# Mutating an antibody against a bacterial thioredoxin protein

The target is a thioredoxin protein from Alphaproteobacteria, possibly just one domain of it. Its site is mostly helical and mixes hydrophobic side chains with positively charged ones.

Target sequence: MLKKLDQIEEARKLGDPVALERELAANPDNHEARLKLAKILNVEGRRDEAAEHLLQIMRKDRAFDDDGARRQLLQFFEVWGFKDPATVAARRKLSAMLFS

Starting antibody Fv: VH: QVQLVQSGAEVKKPGSSVKVSCKASGYIFLAADYHWVRQAPGQGLEWMGEIDPLLGITDYNQRFKGRVTITADESTSTAYMELSSLRSEDTAVYYCARQLIAEPYAVDIWGQGTLVTVSS VL: DIVMTQTPLSLSVTPGQPASISCRSSQSLVGSNGDTDLHWYLQKPGQSPQLLIYEVSNRFSGVPDRFSGSGSGTDFTLKISRVEAEDVGVYYCMQMSNSPDTFGQGTKLEIK

A model of the two together, with the target as the first chain:
Amino acid sequence: MLKKLDQIEEARKLGDPVALERELAANPDNHEARLKLAKILNVEGRRDEAAEHLLQIMRKDRAFDDDGARRQLLQFFEVWGFKDPATVAARRKLSAMLFS
Amino acid sequence: QVQLVQSGAEVKKPGSSVKVSCKASGYIFLAADYHWVRQAPGQGLEWMGEIDPLLGITDYNQRFKGRVTITADESTSTAYMELSSLRSEDTAVYYCARQLIAEPYAVDIWGQGTLVTVSS
Amino acid sequence: DIVMTQTPLSLSVTPGQPASISCRSSQSLVGSNGDTDLHWYLQKPGQSPQLLIYEVSNRFSGVPDRFSGSGSGTDFTLKISRVEAEDVGVYYCMQMSNSPDTFGQGTKLEIK
Repeated sequence: MLKKLDQIEEARKLGDPVALERELAANPDNHEARLKLAKILNVEGRRDEAAEHLLQIMRKDRAFDDDGARRQLLQFFEVWGFKDPATVAARRKLSAMLFS
Repeated sequence: QVQLVQSGAEVKKPGSSVKVSCKASGYIFLAADYHWVRQAPGQGLEWMGEIDPLLGITDYNQRFKGRVTITADESTSTAYMELSSLRSEDTAVYYCARQLIAEPYAVDIWGQGTLVTVSS
Repeated sequence: DIVMTQTPLSLSVTPGQPASISCRSSQSLVGSNGDTDLHWYLQKPGQSPQLLIYEVSNRFSGVPDRFSGSGSGTDFTLKISRVEAEDVGVYYCMQMSNSPDTFGQGTKLEIK
């Protein structure tokens, strides 16, 4: 509960998702904007979309923000739970990206 | 070849701890989750918990909460299970088993088992 | 916890005859993504468990086609069309849809 509330409060500070989507249309490699958008999408309950944005960062630049996309994905999983369908799907995609 | 090789049998006194190792070979250690399952003599299978070694995430059966700790060491491709405050009813064969994060998504390979006997 | 109930707990079969093992869960095993993480294992005497069937009905690599799985929701069945001597052991169903993962009590298969 407290960790979920922390995520909600952080997302409120990140701005307008429509504006971030425009930034990403103009520059798909804007990893900072993508990370912000993922955090907002998670709070909106769009877990698969949030995870996919973090996976996109990892595909292009795994070291971005001191491994920040991976760290953020772990924070999402902590709230979602090990058996949540979004957690399961994201872990499978990550494994395929790293090991297949 | 893909295999999980566990540490040898142990005899322990009540109140002590045991740490069983499970060394993986023949595949990429981080590409799988590791489960621990025990079987008391003449009894069925009981799930204890699992670890995702890539992300450091664990999940424990609440029955063992506070007594079981599952860890992994990437540098040695080894998963560990530690059970503390041992009692006689903890006498069992302890298995590690792997679950690929790919098809079939099930637990598919089991270690040979480690007998832990708890007696005074 | 999801309770997995197997019937029968013991089965004695003449070689060449069919065998059927039922597994019932205390609640639906269909996950929110539509998957059903119900698996079947065989533990032969003195051995570790081995995977037979995953996700209700898929035979694992190397498992003979005389083994089949079926079912949905809460009711699942493992069938052996013609039992052979090598099939002796204890059969377990296992669910991985909800934490904690749980097994049925086991069904011991013997040759008559």

Numbering is sequential along each chain. The target's helices present Arg70, Leu74, Phe77, Pro85 and a stretch from Arg91 to Leu98, while its loops supply Phe82, Lys83 and Phe99.

All structures and outcomes here are model predictions, so experiments might disagree. Each variant is compared with the template, the best design so far.

## Heavy-chain L54D

Problem: What happens when aspartate replaces this CDR-H2 leucine?

Solution: L54D weakens the modelled interaction. Leu54 lies against target Leu94, Leu98 and Phe99 and makes a backbone hydrogen bond to Arg70. The variant cannot be placed reliably, but a charge probably suits this hydrophobic patch poorly.

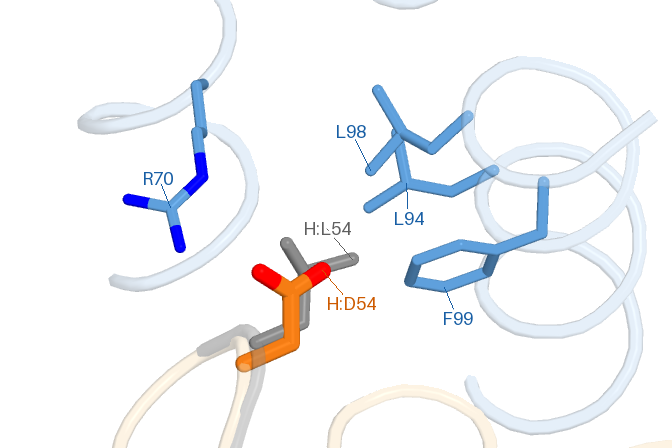
Heavy-chain L54D, with the old side chain gray, the new one orange, and target Arg70, Leu94, Leu98 and Phe99 blue. In every panel, a dashed line is a polar contact in that particular model; the text goes by what most predictions agree on, which may be fewer bonds.

## Heavy-chain A31Y/Y105L

Problem: How does adding a ring in CDR-H1 while removing one in CDR-H3 fare?

Solution: A31Y/Y105L ranks lower. In the template, Ala31 touches target Phe99 and Tyr105 meets target Arg92. The new arrangement is uncertain, and neither mutation can be blamed alone.

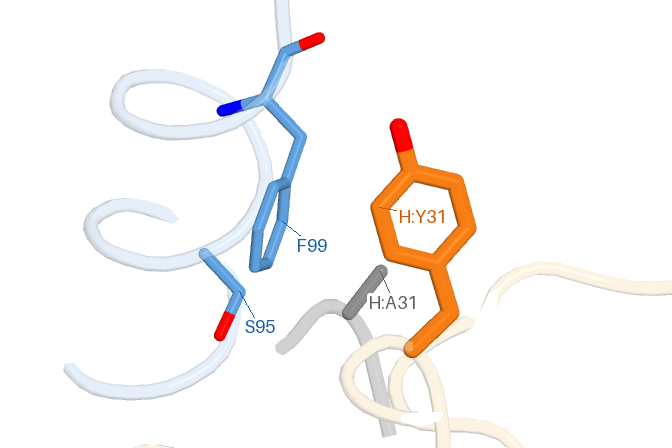
Heavy-chain A31Y with target Ser95 and Phe99.

## Heavy-chain L30Y

Problem: Does tyrosine suit this CDR-H1 position?

Solution: L30Y is expected to reduce affinity. Leu30 rests against target Phe99. A bulkier ring may not fit there, though no dependable structure confirms this.

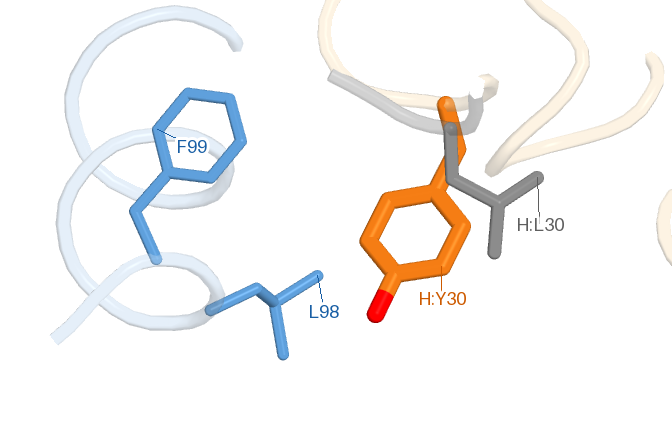
Heavy-chain L30Y with target Leu98 and Phe99.

## Heavy-chain I28T/I57T

Problem: What if two isoleucines become smaller, more polar threonines?

Solution: I28T/I57T is predicted to be tolerated, with little change, so the template stays. Thr28 in CDR-H1 still touches target Phe99. In CDR-H2, Thr57 keeps target Leu74 but loses Phe77 and Phe82.

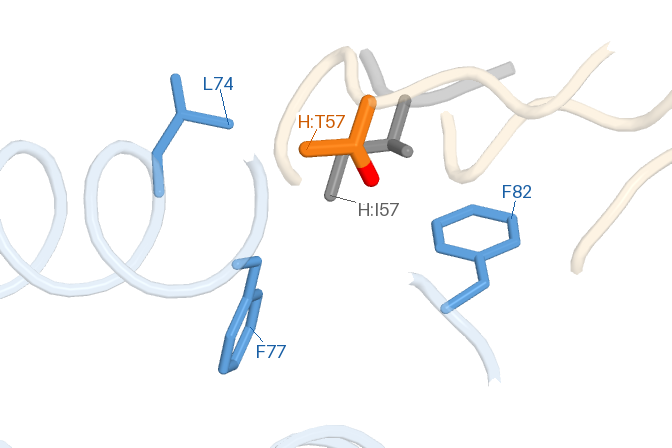
Heavy-chain I57T with target Leu74, Phe77 and Phe82.

## Heavy-chain D52E/light-chain D35N

Problem: What follows from lengthening one aspartate and neutralizing another?

Solution: D52E/D35N is expected to be a weaker binder. Heavy-chain Asp52 forms a salt bridge with target Arg91, as light-chain Asp35 does with target Arg92. Altered reach or lost charge could be responsible, but the variant's geometry is unresolved.

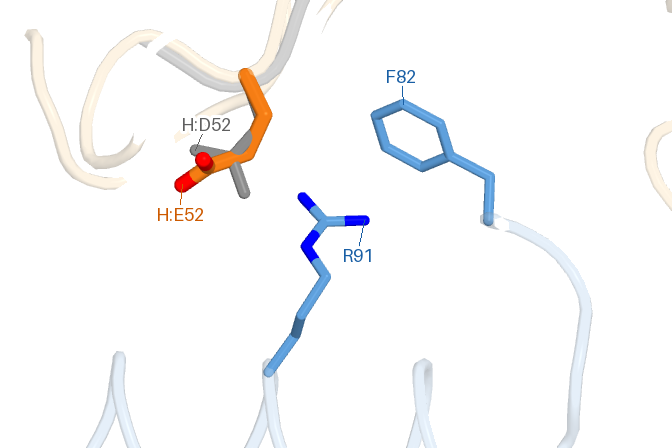
Heavy-chain D52E with target Phe82 and Arg91.

## Heavy-chain I28T/A102Q

Problem: How does Thr28 fare alongside a glutamine in CDR-H3?

Solution: I28T/A102Q ranks higher and becomes the template. Position 28 keeps target Phe99, neither Ala102 nor Gln102 has a steady partner, and heavy-chain Ile101 loses target Arg91. These contacts do not explain the gain, and neither mutation is tested alone.

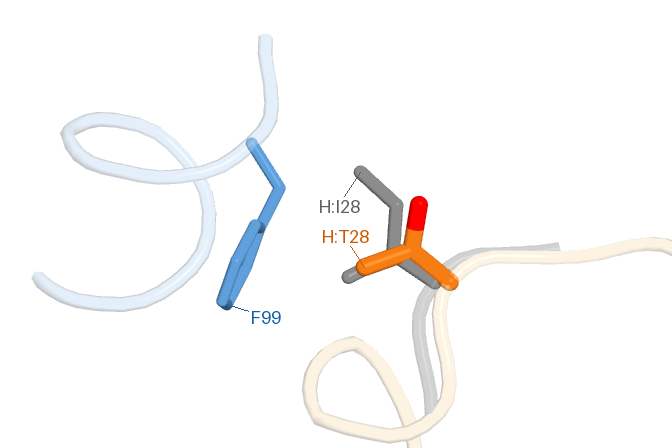
Heavy-chain I28T with target Phe99.

## Light-chain N98Q

Problem: Does a longer amide in CDR-L3 matter?

Solution: N98Q leaves the modelled interaction about the same and is not kept. Both amides only graze target Lys83, suggesting a peripheral position.

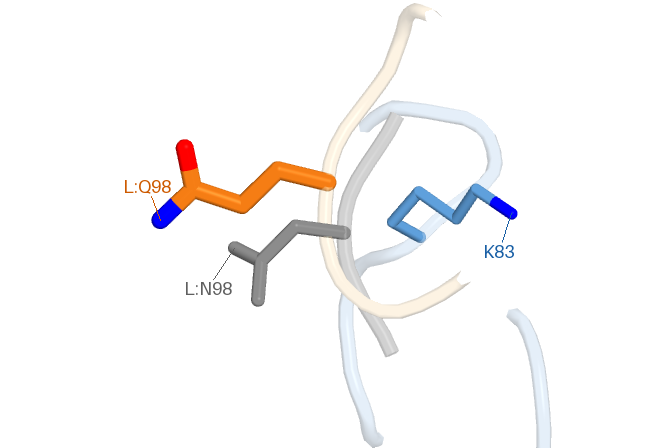
Light-chain N98Q with target Lys83.

## Heavy-chain L55D

Problem: What does aspartate do at this CDR-H2 position?

Solution: L55D is predicted to be damaging. Leu55 contacts target Leu74, Phe77 and Leu94, whereas Asp55 retains only Leu74. Heavy-chain Asp52 gains target Phe82, but heavy-chain Leu54 loses target Phe99 and light-chain Ser99 loses target Lys83. A short, charged group probably covers this oily surface poorly.

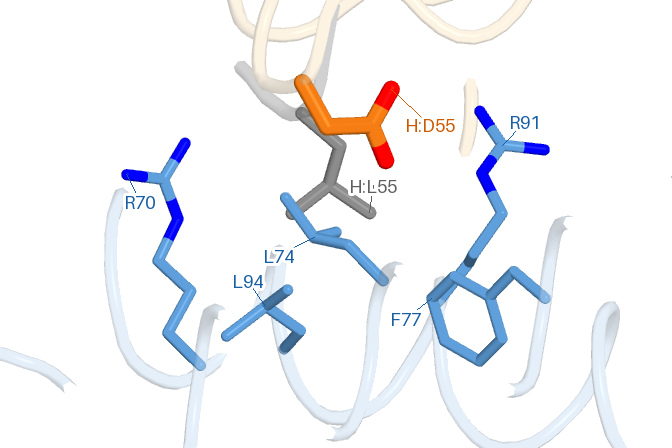
Heavy-chain L55D with target Arg70, Leu74, Phe77, Arg91 and Leu94.

## Heavy-chain L30W

Problem: How does tryptophan compare with leucine here?

Solution: L30W ranks far lower. No trustworthy arrangement shows what becomes of Leu30's contact with target Phe99. Together with L30Y, the result suggests limited room, since the larger ring fares worse.

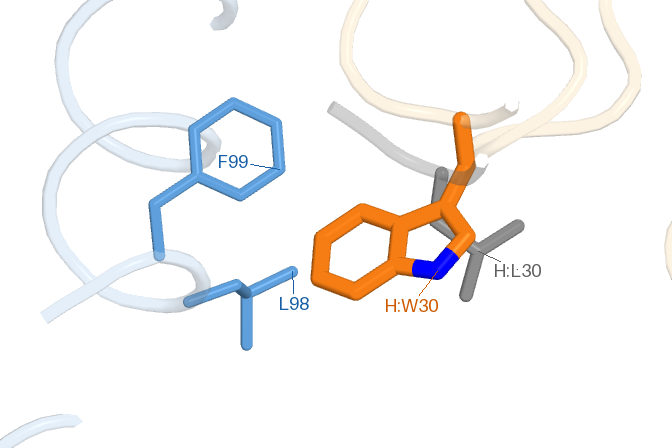
Heavy-chain L30W with target Leu98 and Phe99.

## Heavy-chain A106G

Problem: What comes of removing a methyl group from CDR-H3?

Solution: A106G is expected to enhance affinity and is carried forward. Neither residue steadily touches the target, but heavy-chain neighbours change. Ile101 regains target Arg91 and adds a backbone hydrogen bond to Arg92, while Gln102 hydrogen-bonds to the backbone of target Ser95. Heavy-chain Leu55 and Tyr105 release target Leu94 and Arg92, respectively. Glycine's flexibility may let the loop settle differently.

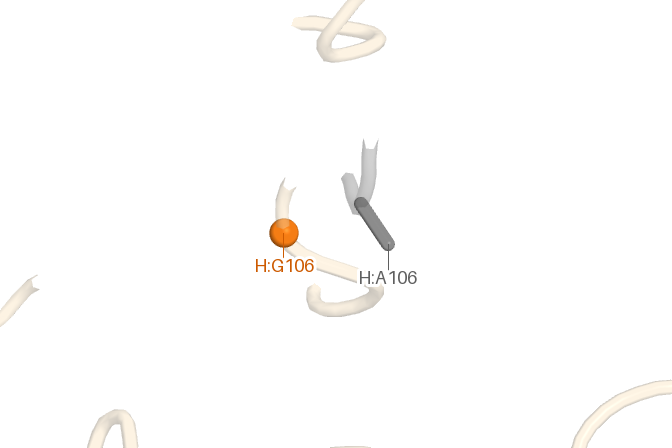
Heavy-chain A106G, with no target residue near enough to draw.

## Heavy-chain L30V/Q102L

Problem: What if position 30 shrinks and position 102 turns hydrophobic?

Solution: With L30V/Q102L, the modelled interaction gets weaker. Val30 keeps target Phe99. Leu102 touches target Arg92, Ser95 and Ala96 but lacks glutamine's hydrogen bonds to Ser95 and Phe99. Heavy-chain Ile101 loses target Arg91 and trades its Arg92 hydrogen bond for packing, while heavy-chain Leu55 regains target Leu94. Lost hydrogen bonds are a plausible cause, though L30V may contribute.

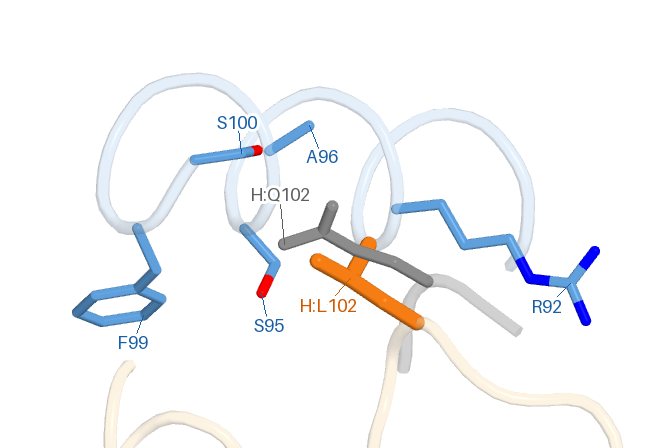
Heavy-chain Q102L with target Arg92, Ser95, Ala96, Phe99 and Ser100.

## Light-chain G31L

Problem: What happens when a CDR-L1 glycine becomes leucine?

Solution: G31L is predicted to be advantageous and joins the template. Gly31 has no lasting contact, while Leu31 brushes target Lys83 and Pro85. It may cover a little more surface, but such faint contacts hardly explain the gain.

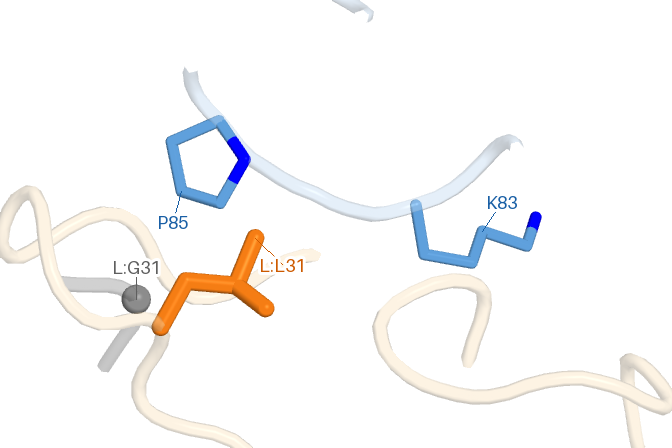
Light-chain G31L with target Lys83 and Pro85.

## Heavy-chain T58Y/I101H

Problem: How do new rings in CDR-H2 and CDR-H3 fare?

Solution: T58Y/I101H ranks about level, leaving the template unchanged. Either residue at 58 only skims target Phe82. His101 gives up isoleucine's contacts with target Arg91 and Arg92 but adds a hydrogen bond to Ser95, possibly an even trade.

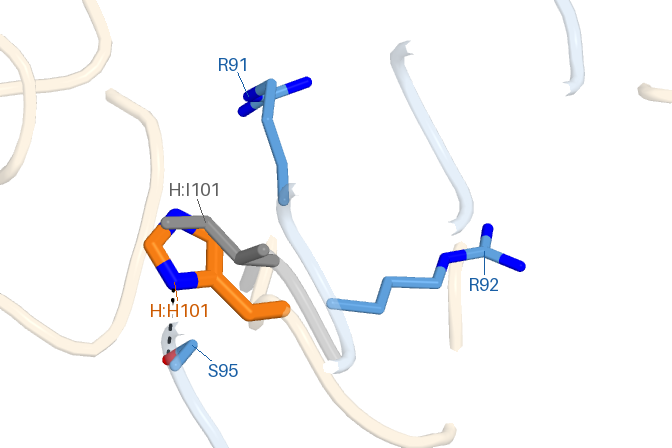
Heavy-chain I101H with target Arg91, Arg92 and Ser95.

## Heavy-chain T28Y

Problem: Does an aromatic side chain suit position 28?

Solution: T28Y is expected to reduce affinity. Tyr28 still meets target Phe99, but other heavy-chain contacts shift. Leu54 exchanges target Leu94 for Ser95, Leu55 picks up target Leu94, and Ile101 loses target Arg91. Gln102 swaps a hydrogen bond to target Ser95 for one to the Arg92 backbone. The ring's bulk may nudge the interface out of place.

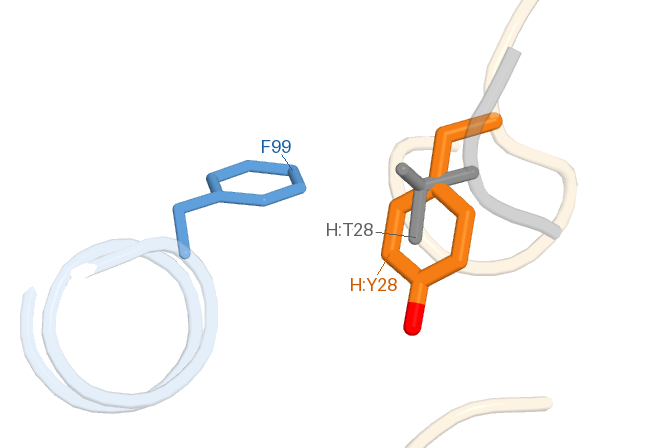
Heavy-chain T28Y with target Phe99.

## Light-chain S97M

Problem: What does methionine do in place of this CDR-L3 serine?

Solution: S97M is predicted to be neutral and is not adopted. Both residues make only glancing contact with target Lys83, while target Pro85 switches partners from light-chain Asn33 to Ser32.

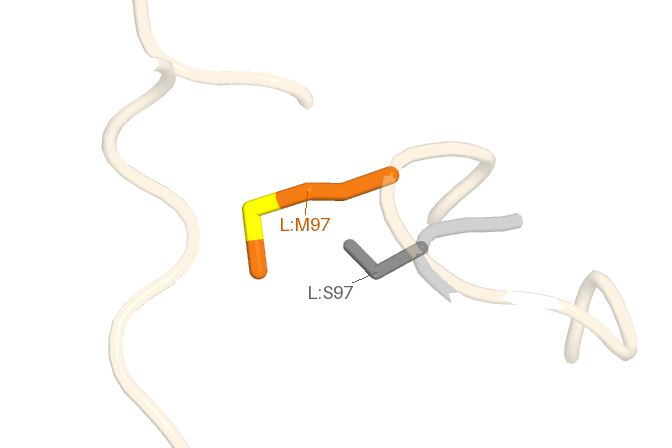
Light-chain S97M, with no target residue close enough to show.

## Heavy-chain E50M

Problem: What if methionine replaces this CDR-H2 glutamate?

Solution: E50M strengthens the modelled interaction and is kept. Met50 preserves the contact with target Phe82 but gives up glutamate's salt bridge to Lys83. Other packing also lapses: heavy-chain Asp52 and Asp59 against target Arg91 and Phe82, respectively, and light-chain Ser99 against target Lys83. An uncharged neighbour may suit the phenyl ring enough to outweigh these losses.

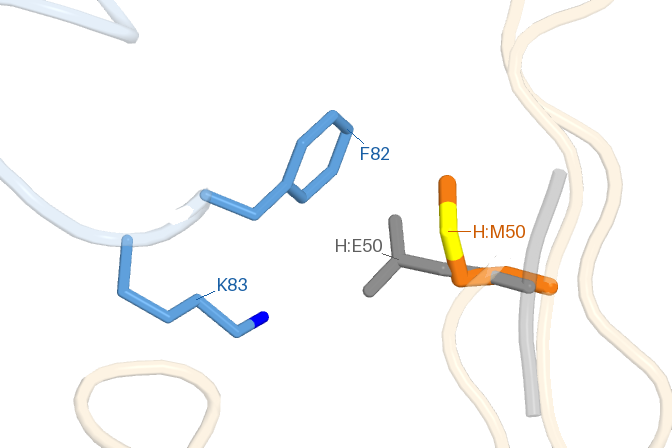
Heavy-chain E50M with target Phe82 and Lys83.

## What the target wants

The best design carries heavy-chain I28T/E50M/A102Q/A106G and light-chain G31L. It ranks far higher than the start, and its interface is predicted with confidence.

Final sequence: VH: QVQLVQSGAEVKKPGSSVKVSCKASGYTFLAADYHWVRQAPGQGLEWMGMIDPLLGITDYNQRFKGRVTITADESTSTAYMELSSLRSEDTAVYYCARQLIQEPYGVDIWGQGTLVTVSS VL: DIVMTQTPLSLSVTPGQPASISCRSSQSLVLSNGDTDLHWYLQKPGQSPQLLIYEVSNRFSGVPDRFSGSGSGTDFTLKISRVEAEDVGVYYCMQMSNSPDTFGQGTKLEIK

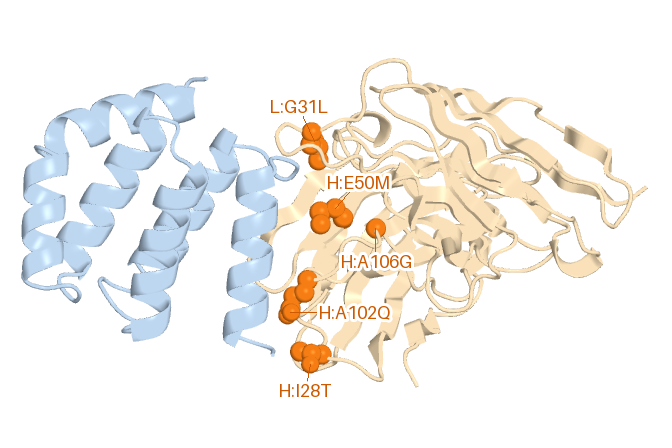
The final complex, with the target pale blue, the binder pale orange and mutated side chains as orange spheres.

The predictions favor hydrophobic side chains at heavy-chain 50, 54 and 55, covering target Leu74, Phe77, Phe82, Leu98 and Phe99. Heavy-chain Ile57 joins them, although threonine appears tolerated there. Beside target Phe99, modest sizes such as heavy-chain Thr28 and Leu30 are preferred.

Polar contacts complete the modelled interface. Heavy-chain Asp33 and Asp52 pair with target Arg91, while light-chain Asp101 and the Met96 backbone hold target Lys83. In CDR-H3, the favored combination is Ile101 against target Arg91 and Arg92, Gln102 hydrogen-bonding to target Ser95 and Phe99, and a flexible Gly106. At the rim, leucine is preferred to glycine at light-chain 31.

The predictions disfavor aspartate at heavy-chain 54 or 55 and large aromatic rings at heavy-chain 28 or 30. Less certainly, because those mutations come in pairs, they argue against disturbing the salt bridges to the target's arginines or removing the amide of heavy-chain Gln102.